Client: The site centers on a glutamate in a helix of the target, a MoaD/ThiS family protein from Xylanibacillus composti. The binder is a nanobody.

Target sequence: MKVMFSANGKLREALKGDVELYIEASSCSLHDAIRLVGEQLQPGQRDLLLDEDQHTVHQHILLAVNDEMVTEDEWLRDGDRISVLMPMAGG

Starting nanobody: QVQLVEYGGGSVQAGGYLRLSCVASGSTSGIDIMGWYRQAPGKERELVASILNGIISLYADSVKGRFTISRDNAKNTVYLQMNSLKPEDTAVYYCAAKEMGARRRDYWGQGTQVTVSS

Co-folded model of the target and the binder:
Amino acid sequence: MKVMFSANGKLREALKGDVELYIEASSCSLHDAIRLVGEQLQPGQRDLLLDEDQHTVHQHILLAVNDEMVTEDEWLRDGDRISVLMPMAGG
Amino acid sequence: QVQLVEYGGGSVQAGGYLRLSCVASGSTSGIDIMGWYRQAPGKERELVASILNGIISLYADSVKGRFTISRDNAKNTVYLQMNSLKPEDTAVYYCAAKEMGARRRDYWGQGTQVTVSS
């Protein structure tokens, strides 16, 4: 299956655009997919997305799948579009 | 501690193929992400491919359809099958691994040279 990640703000710049993932399964957790997306980030920029101590998405990051708000426990299906949104205030 | 050793680099003509392997040894039970990065002379290191738990993979746009990453979890070995090689694939290829849990660490190999001549 294949899924697409899109981000806004500084996170989109750090990812250098959309990120496409290939999954050799019929589904996977959003949490696992986001952790792999972090590999596209330069080492000094990974804390834009991930809490390095807890290996989780930062609490102020908003997640949506196909324009519906979700948590990182969500399961992904083929063709899903994931939005990873930083608040406009930047924290 | 985790040690990574790359194998399979070399020289090949354009259109050819190579298969890289990277063997992880030491305290490897916490490693869930392994991958390949490359750096050509005068350029920044870039992600080539990465794989999580042997099932979720990510590829750079420049290698999609030509390169395939896979992992043998029993051997803690990651492979990069490189097909339809082009001169612009010439670089030092580095294996990387990421440890999960309370001990979050990134590990890197020393790199292996891949040269593709036209």

How do they meet?

Consultant: Every structure and binding outcome here is a prediction from a modeled interface, not a measurement. Numbering is sequential along each chain, with no antibody scheme.

That glutamate, the target's E39, forms a salt bridge with binder K98 in CDR3, hydrogen-bonds with framework Y37, and lies against I33 in CDR1 and S50 in CDR2. CDR2 also pairs its backbone with the target's Y22 and E24, while binder L52, I56 and L58 gather around the target's L36. Each mutant is built on the reference, the best design so far, and compared with it.

Client: What happens with I33Y and K98W in the binder?

Consultant: The mutant ranks lower. In the reference, I33 rests on the target's R35 and E39, and K98 pairs with E39. The mutant has no reliable pose, so blaming the aromatic bulk or the lost charge is only an inference.

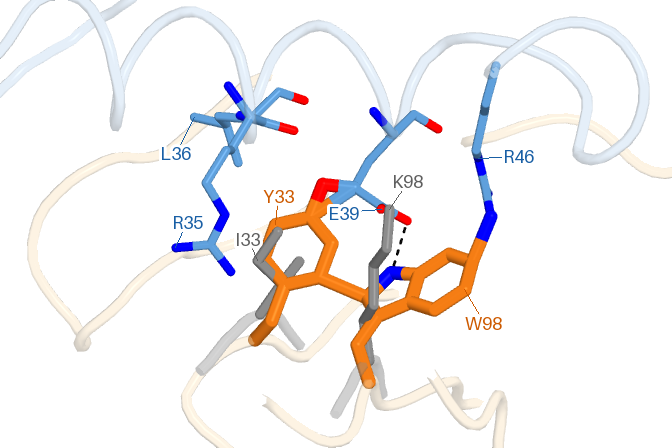
I33Y and K98W near target R35, E39 and R46, with old side chains gray, new ones orange and target residues blue. Here and below, any dashes link polar atoms that lie close in one sampled model; the text counts only contacts that most of the models share.

Client: And I55V with K98R?

Consultant: Predicted affinity increases, and this becomes the reference. In CDR2, V55 keeps the backbone hydrogen bond to the target's E24. R98 keeps the E39 salt bridge, still near the target's positive R46, and adds a hydrogen bond to its Q54. Arginine's longer reach may help, but the two mutations' effects cannot be separated.

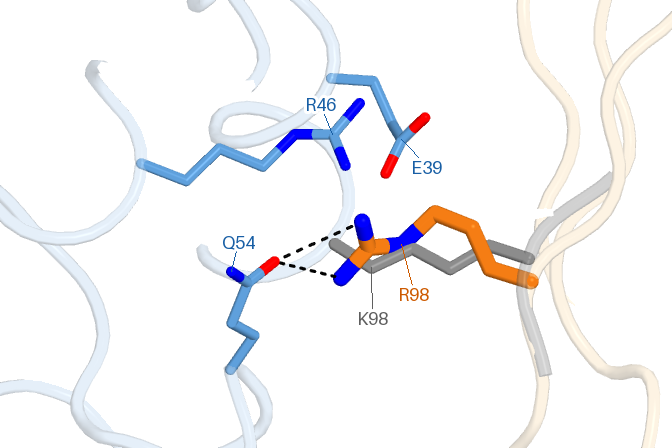
K98R beside target E39, R46 and Q54.

Client: What about D32E with L52F?

Consultant: It ranks far lower. The binder's D32, in CDR1, pairs with the target's R35, while L52 sits against the target's own D32 and L36. Both replacements keep their chemical character but are larger, which may spoil the fit. No dependable pose is available to confirm that.

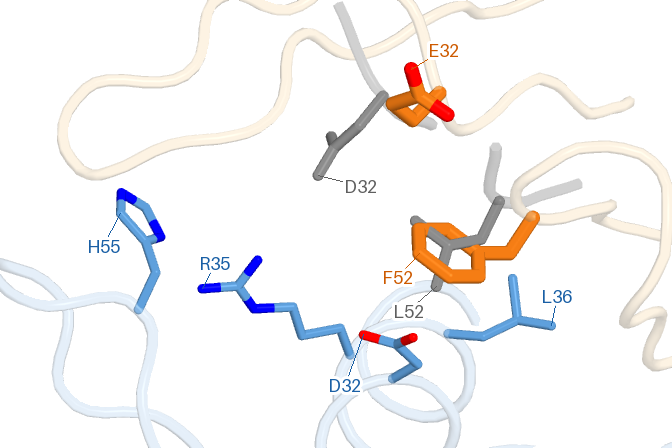
D32E and L52F with target D32, R35 and L36.

Client: How do I33K and L58P fare?

Consultant: This is expected to be a much weaker binder, and its placement is uncertain. Lysine would put a positive charge where I33 touches the target's R35. Proline could distort the CDR2 strand where L58 meets the target's L21 and L36.

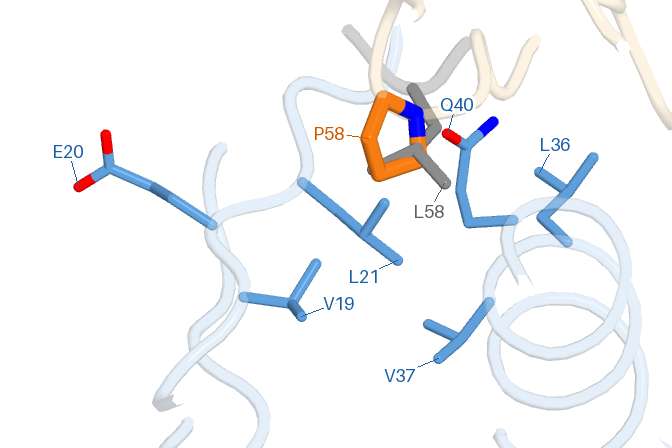
L58P among target V19, L21 and L36.

Client: And S50Y with D106L?

Consultant: Predicted affinity decreases. The small S50 lies against the target's E39, and D106 in CDR3 only grazes its R46. The new contacts are unresolved, though tyrosine may be too large beside the glutamate.

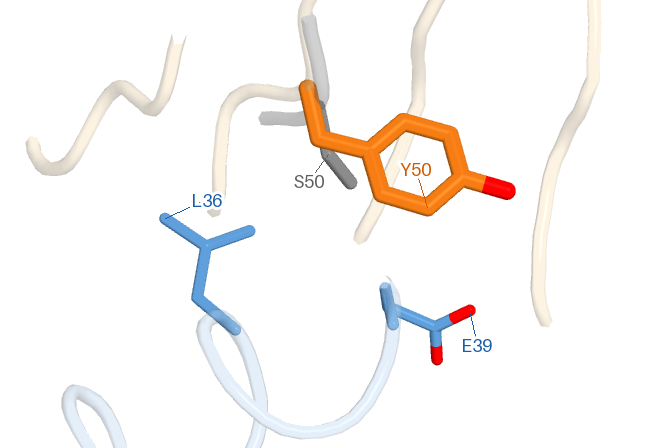
S50Y beside target L36 and E39.

Client: What does S50R with L58F do?

Consultant: The pair is predicted to be severely damaging, and yields no trustworthy pose. Arginine might seem a natural partner for the target's E39, but serine's spot may lack the room. Phenylalanine also adds bulk where L58 meets target L21 and L36.

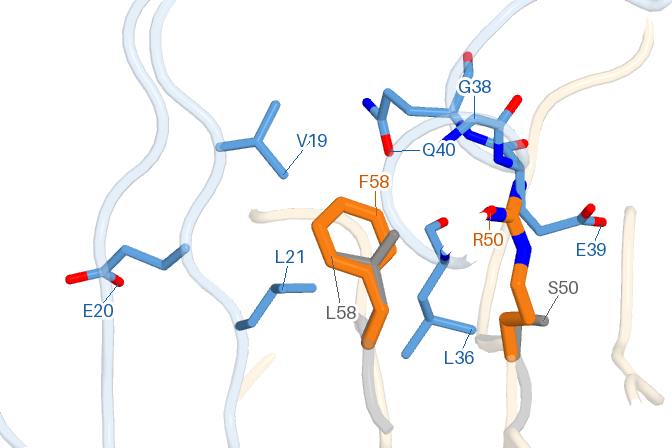
S50R and L58F laid onto the earlier design's pose, near target L21, L36 and E39.

Client: How about L58I with R98Y?

Consultant: That ranks lower. I58 retains leucine's contacts with target L21 and L36 and adds Q40. Y98 still touches E39 but loses the salt bridge and the Q54 hydrogen bond, and binder R104 now sits near the target's like-charged R46. Poorer electrostatics is a plausible cause.

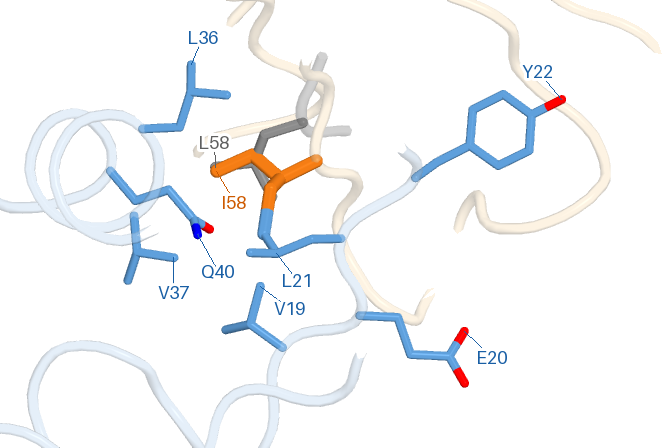
L58I among target L21, L36 and Q40.

Client: And L52A with S57E?

Consultant: Predicted affinity decreases sharply, with no clear pose to interpret. Alanine would remove much of the side chain covering target D32 and L36. S57 in CDR2 hydrogen-bonds to the backbone of the target's Y22, and a glutamate there might repel nearby E24.

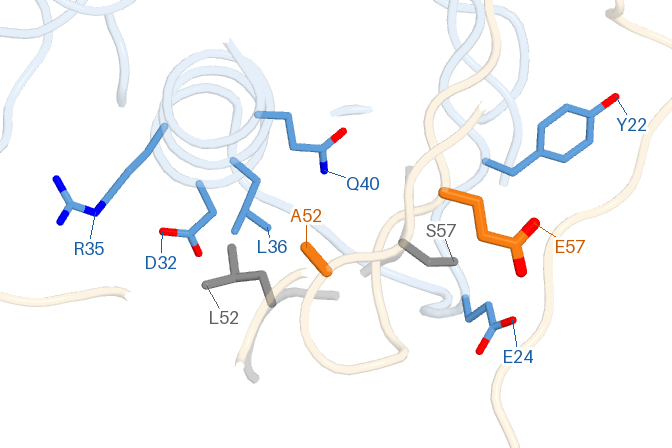
L52A and S57E with target Y22, E24, D32 and L36.

Client: What about S57F with R103S?

Consultant: This is expected to be a much stronger binder, so both mutations join the reference. F57 gives up serine's side-chain hydrogen bond, keeps the backbone pairing with the target's Y22, and lays its ring against Y22 and E24. In CDR3, R103 has no lasting contact, and S103 just brushes the target's H55. The new ring packing seems the likelier cause, though no mutant isolates it.

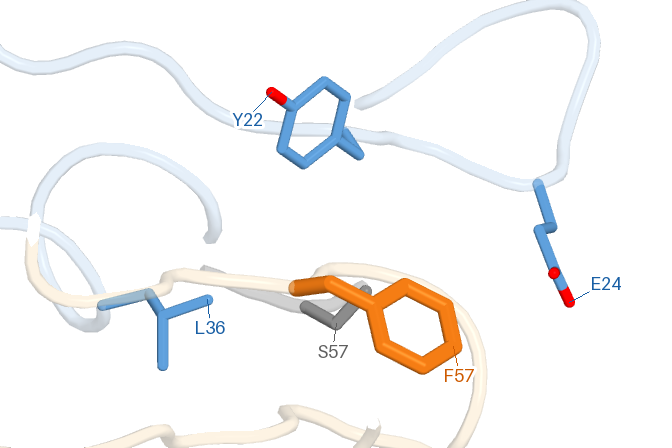
S57F beside target Y22, E24 and L36.

Client: How do L52V and Y59F compare?

Consultant: They rank far lower, conservative as they look. Valine shortens the side chain that reaches target D32 and L36, and phenylalanine removes the hydroxyl from Y59, a CDR2 residue resting on the target's Y22. Without a reliable pose, the contacts cannot explain so large a drop.

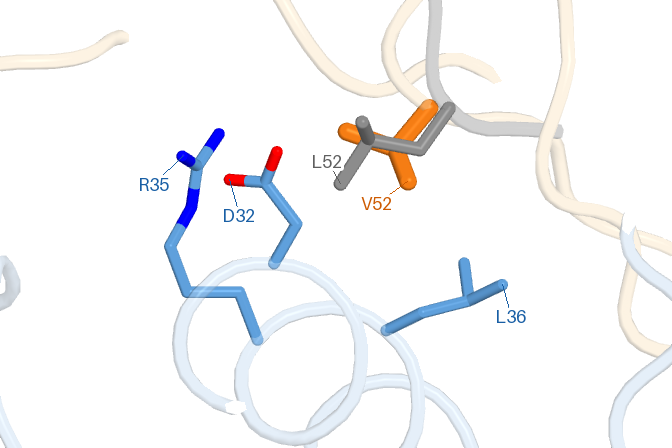
L52V near target D32, R35 and L36.

Client: And L58F with G101R?

Consultant: These are expected to reduce affinity. L58 in the reference touches target V19, L21 and L36, and F58 trades L36 for Q40. R101 in CDR3 leans on the target's H55, which glycine hardly reaches. Meanwhile, binder Y37 loses its bond to the E39 backbone, S50 leaves E39, and framework R45 loses its backbone bond to the target's Q42. The whole binder may be shifting.

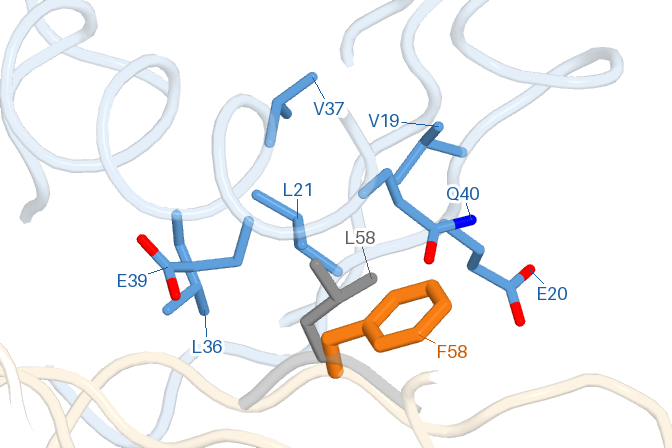
L58F among target V19, L21, L36 and Q40.

Client: What comes of I33V with V55A?

Consultant: The mutant ranks lower. V33 still touches the target's E39 but no longer reaches R35, while A55 preserves the backbone bond to E24. Trimming these side chains probably costs some packing.

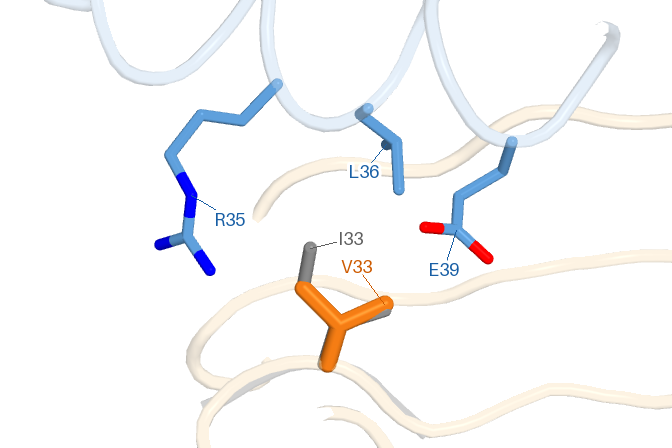
I33V beside target R35, L36 and E39.

Client: And G54T with F57W?

Consultant: Predicted affinity decreases. W57 keeps phenylalanine's contacts with target Y22 and E24, T54 in CDR2 loses glycine's faint touch on E24, and framework L47 gains contact with the target's Q40. These small differences do not explain the result.

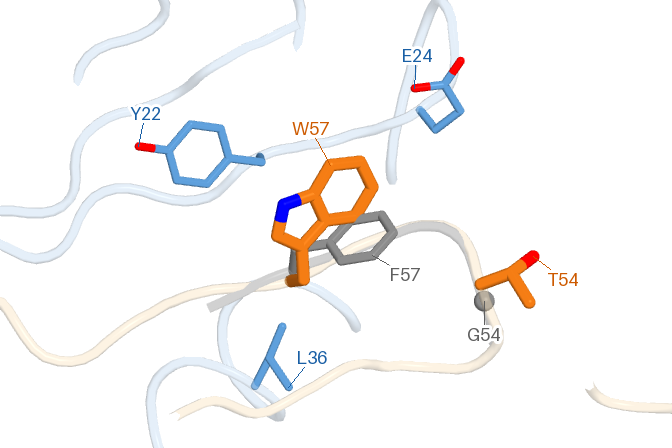
G54T and F57W near target Y22 and E24.

Client: What about R98K with R104Y?

Consultant: The pair is predicted to be tolerated, ranking about level, so the reference stays. K98 holds the salt bridge to the target's E39 without arginine's packing. In CDR3, R104 skims the target's L50, whereas Y104 settles against its E52 and H55. The changes may offset each other, or both may matter little.

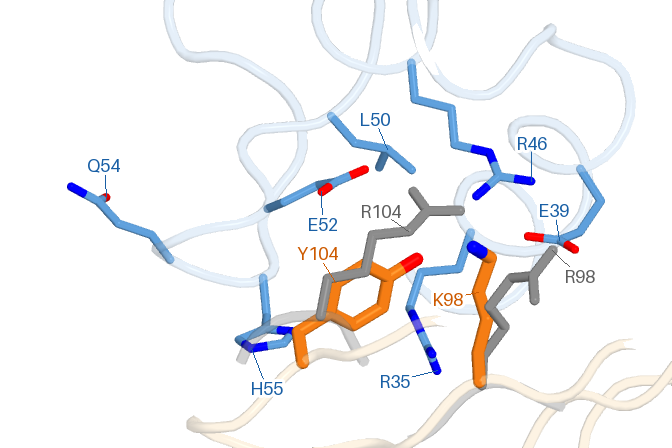
R98K and R104Y with target E39, L50, E52 and H55.

Client: How do L52P and I56T fare?

Consultant: They are expected to reduce affinity greatly, and the pose is unresolved. I56 nestles among target L21, I23, C28, D32 and L36, with L52 also covering D32 and L36. A smaller, polar threonine probably suits that largely hydrophobic patch poorly, and proline may bend CDR2.

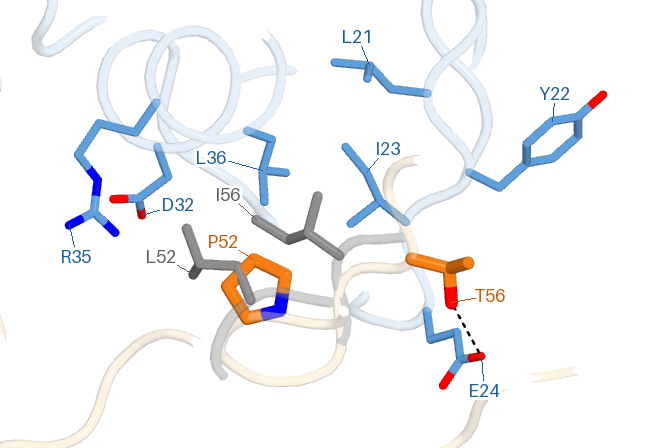
L52P and I56T near target L21, I23, D32 and L36.

Client: And S50R with G54N?

Consultant: It ranks far lower and cannot be placed with confidence. In the reference, S50 meets the target's E39 and G54 grazes E24. Both mutants carrying S50R fall steeply, which suggests crowding at E39, although losing a flexible glycine could contribute.

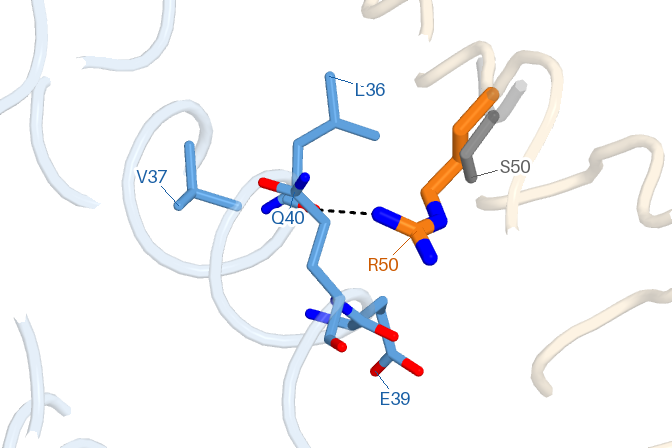
S50R near target L36, E39 and Q40.

Client: What does L58M with R98S do?

Consultant: This is expected to be a weaker binder. M58 keeps leucine's contacts and extends to target V37, E39 and Q40. However, S98 scarcely reaches E39 and forms no salt bridge, and binder L47 and S50 lose contact with that glutamate. The added packing, including binder M100 on the target's H55, apparently cannot compensate.

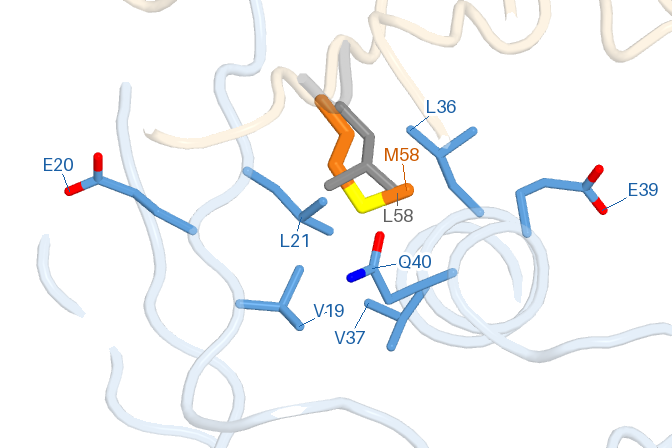
L58M among target L21, L36, V37, E39 and Q40.

Client: And F57V with R104L?

Consultant: Predicted affinity decreases steeply. V57 keeps the backbone bond to the target's Y22 but loses the ring's packing on Y22 and E24. L104 exchanges a light touch on target L50 for contact with E52 and H55. Since Y104 does likewise in a tolerated mutant, suspicion falls mainly on the missing ring.

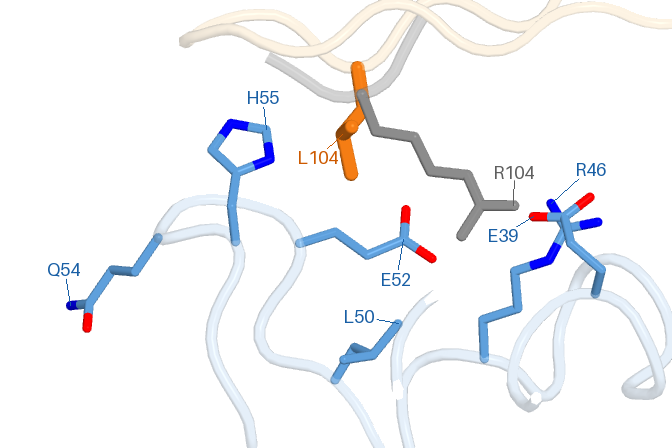
R104L near target L50, E52 and H55.

Client: Which design is best overall?

Consultant: The one carrying I55V, S57F, K98R and R103S. It ranks far higher than the start, with a moderately confident predicted interface.

Final sequence: QVQLVEYGGGSVQAGGYLRLSCVASGSTSGIDIMGWYRQAPGKERELVASILNGVIFLYADSVKGRFTISRDNAKNTVYLQMNSLKPEDTAVYYCAAREMGASRRDYWGQGTQVTVSS

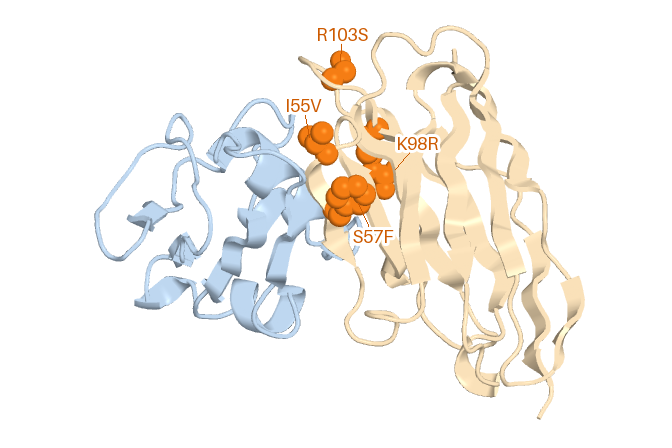
The whole final complex, with the target pale blue, the binder pale orange and the side chains that differ from the start as orange spheres.

Client: So what does this target want from a binder?

Consultant: The mutations come in pairs, so preferences at single positions are inferences. Around the target's E39, the predictions favor arginine or lysine at binder position 98, a small serine at 50 and isoleucine at 33, alongside the hydrogen bonds from Y37. Along the target's Y22 and E24, they favor a paired CDR2 backbone with phenylalanine at 57. Around its L36, they favor the binder's aliphatic L52, I56 and L58, and every mutant that replaces L52 ranks far lower. Salt bridges from binder D32, K64 and D106 to target R35, E20 and R46, respectively, complete the modeled interface.

The predictions argue against bulk at 50, a neutral residue at 98, proline in CDR2, and resizing the hydrophobic side chains that already fit. Extra contacts elsewhere appear to be a poor trade for a looser hold on E39.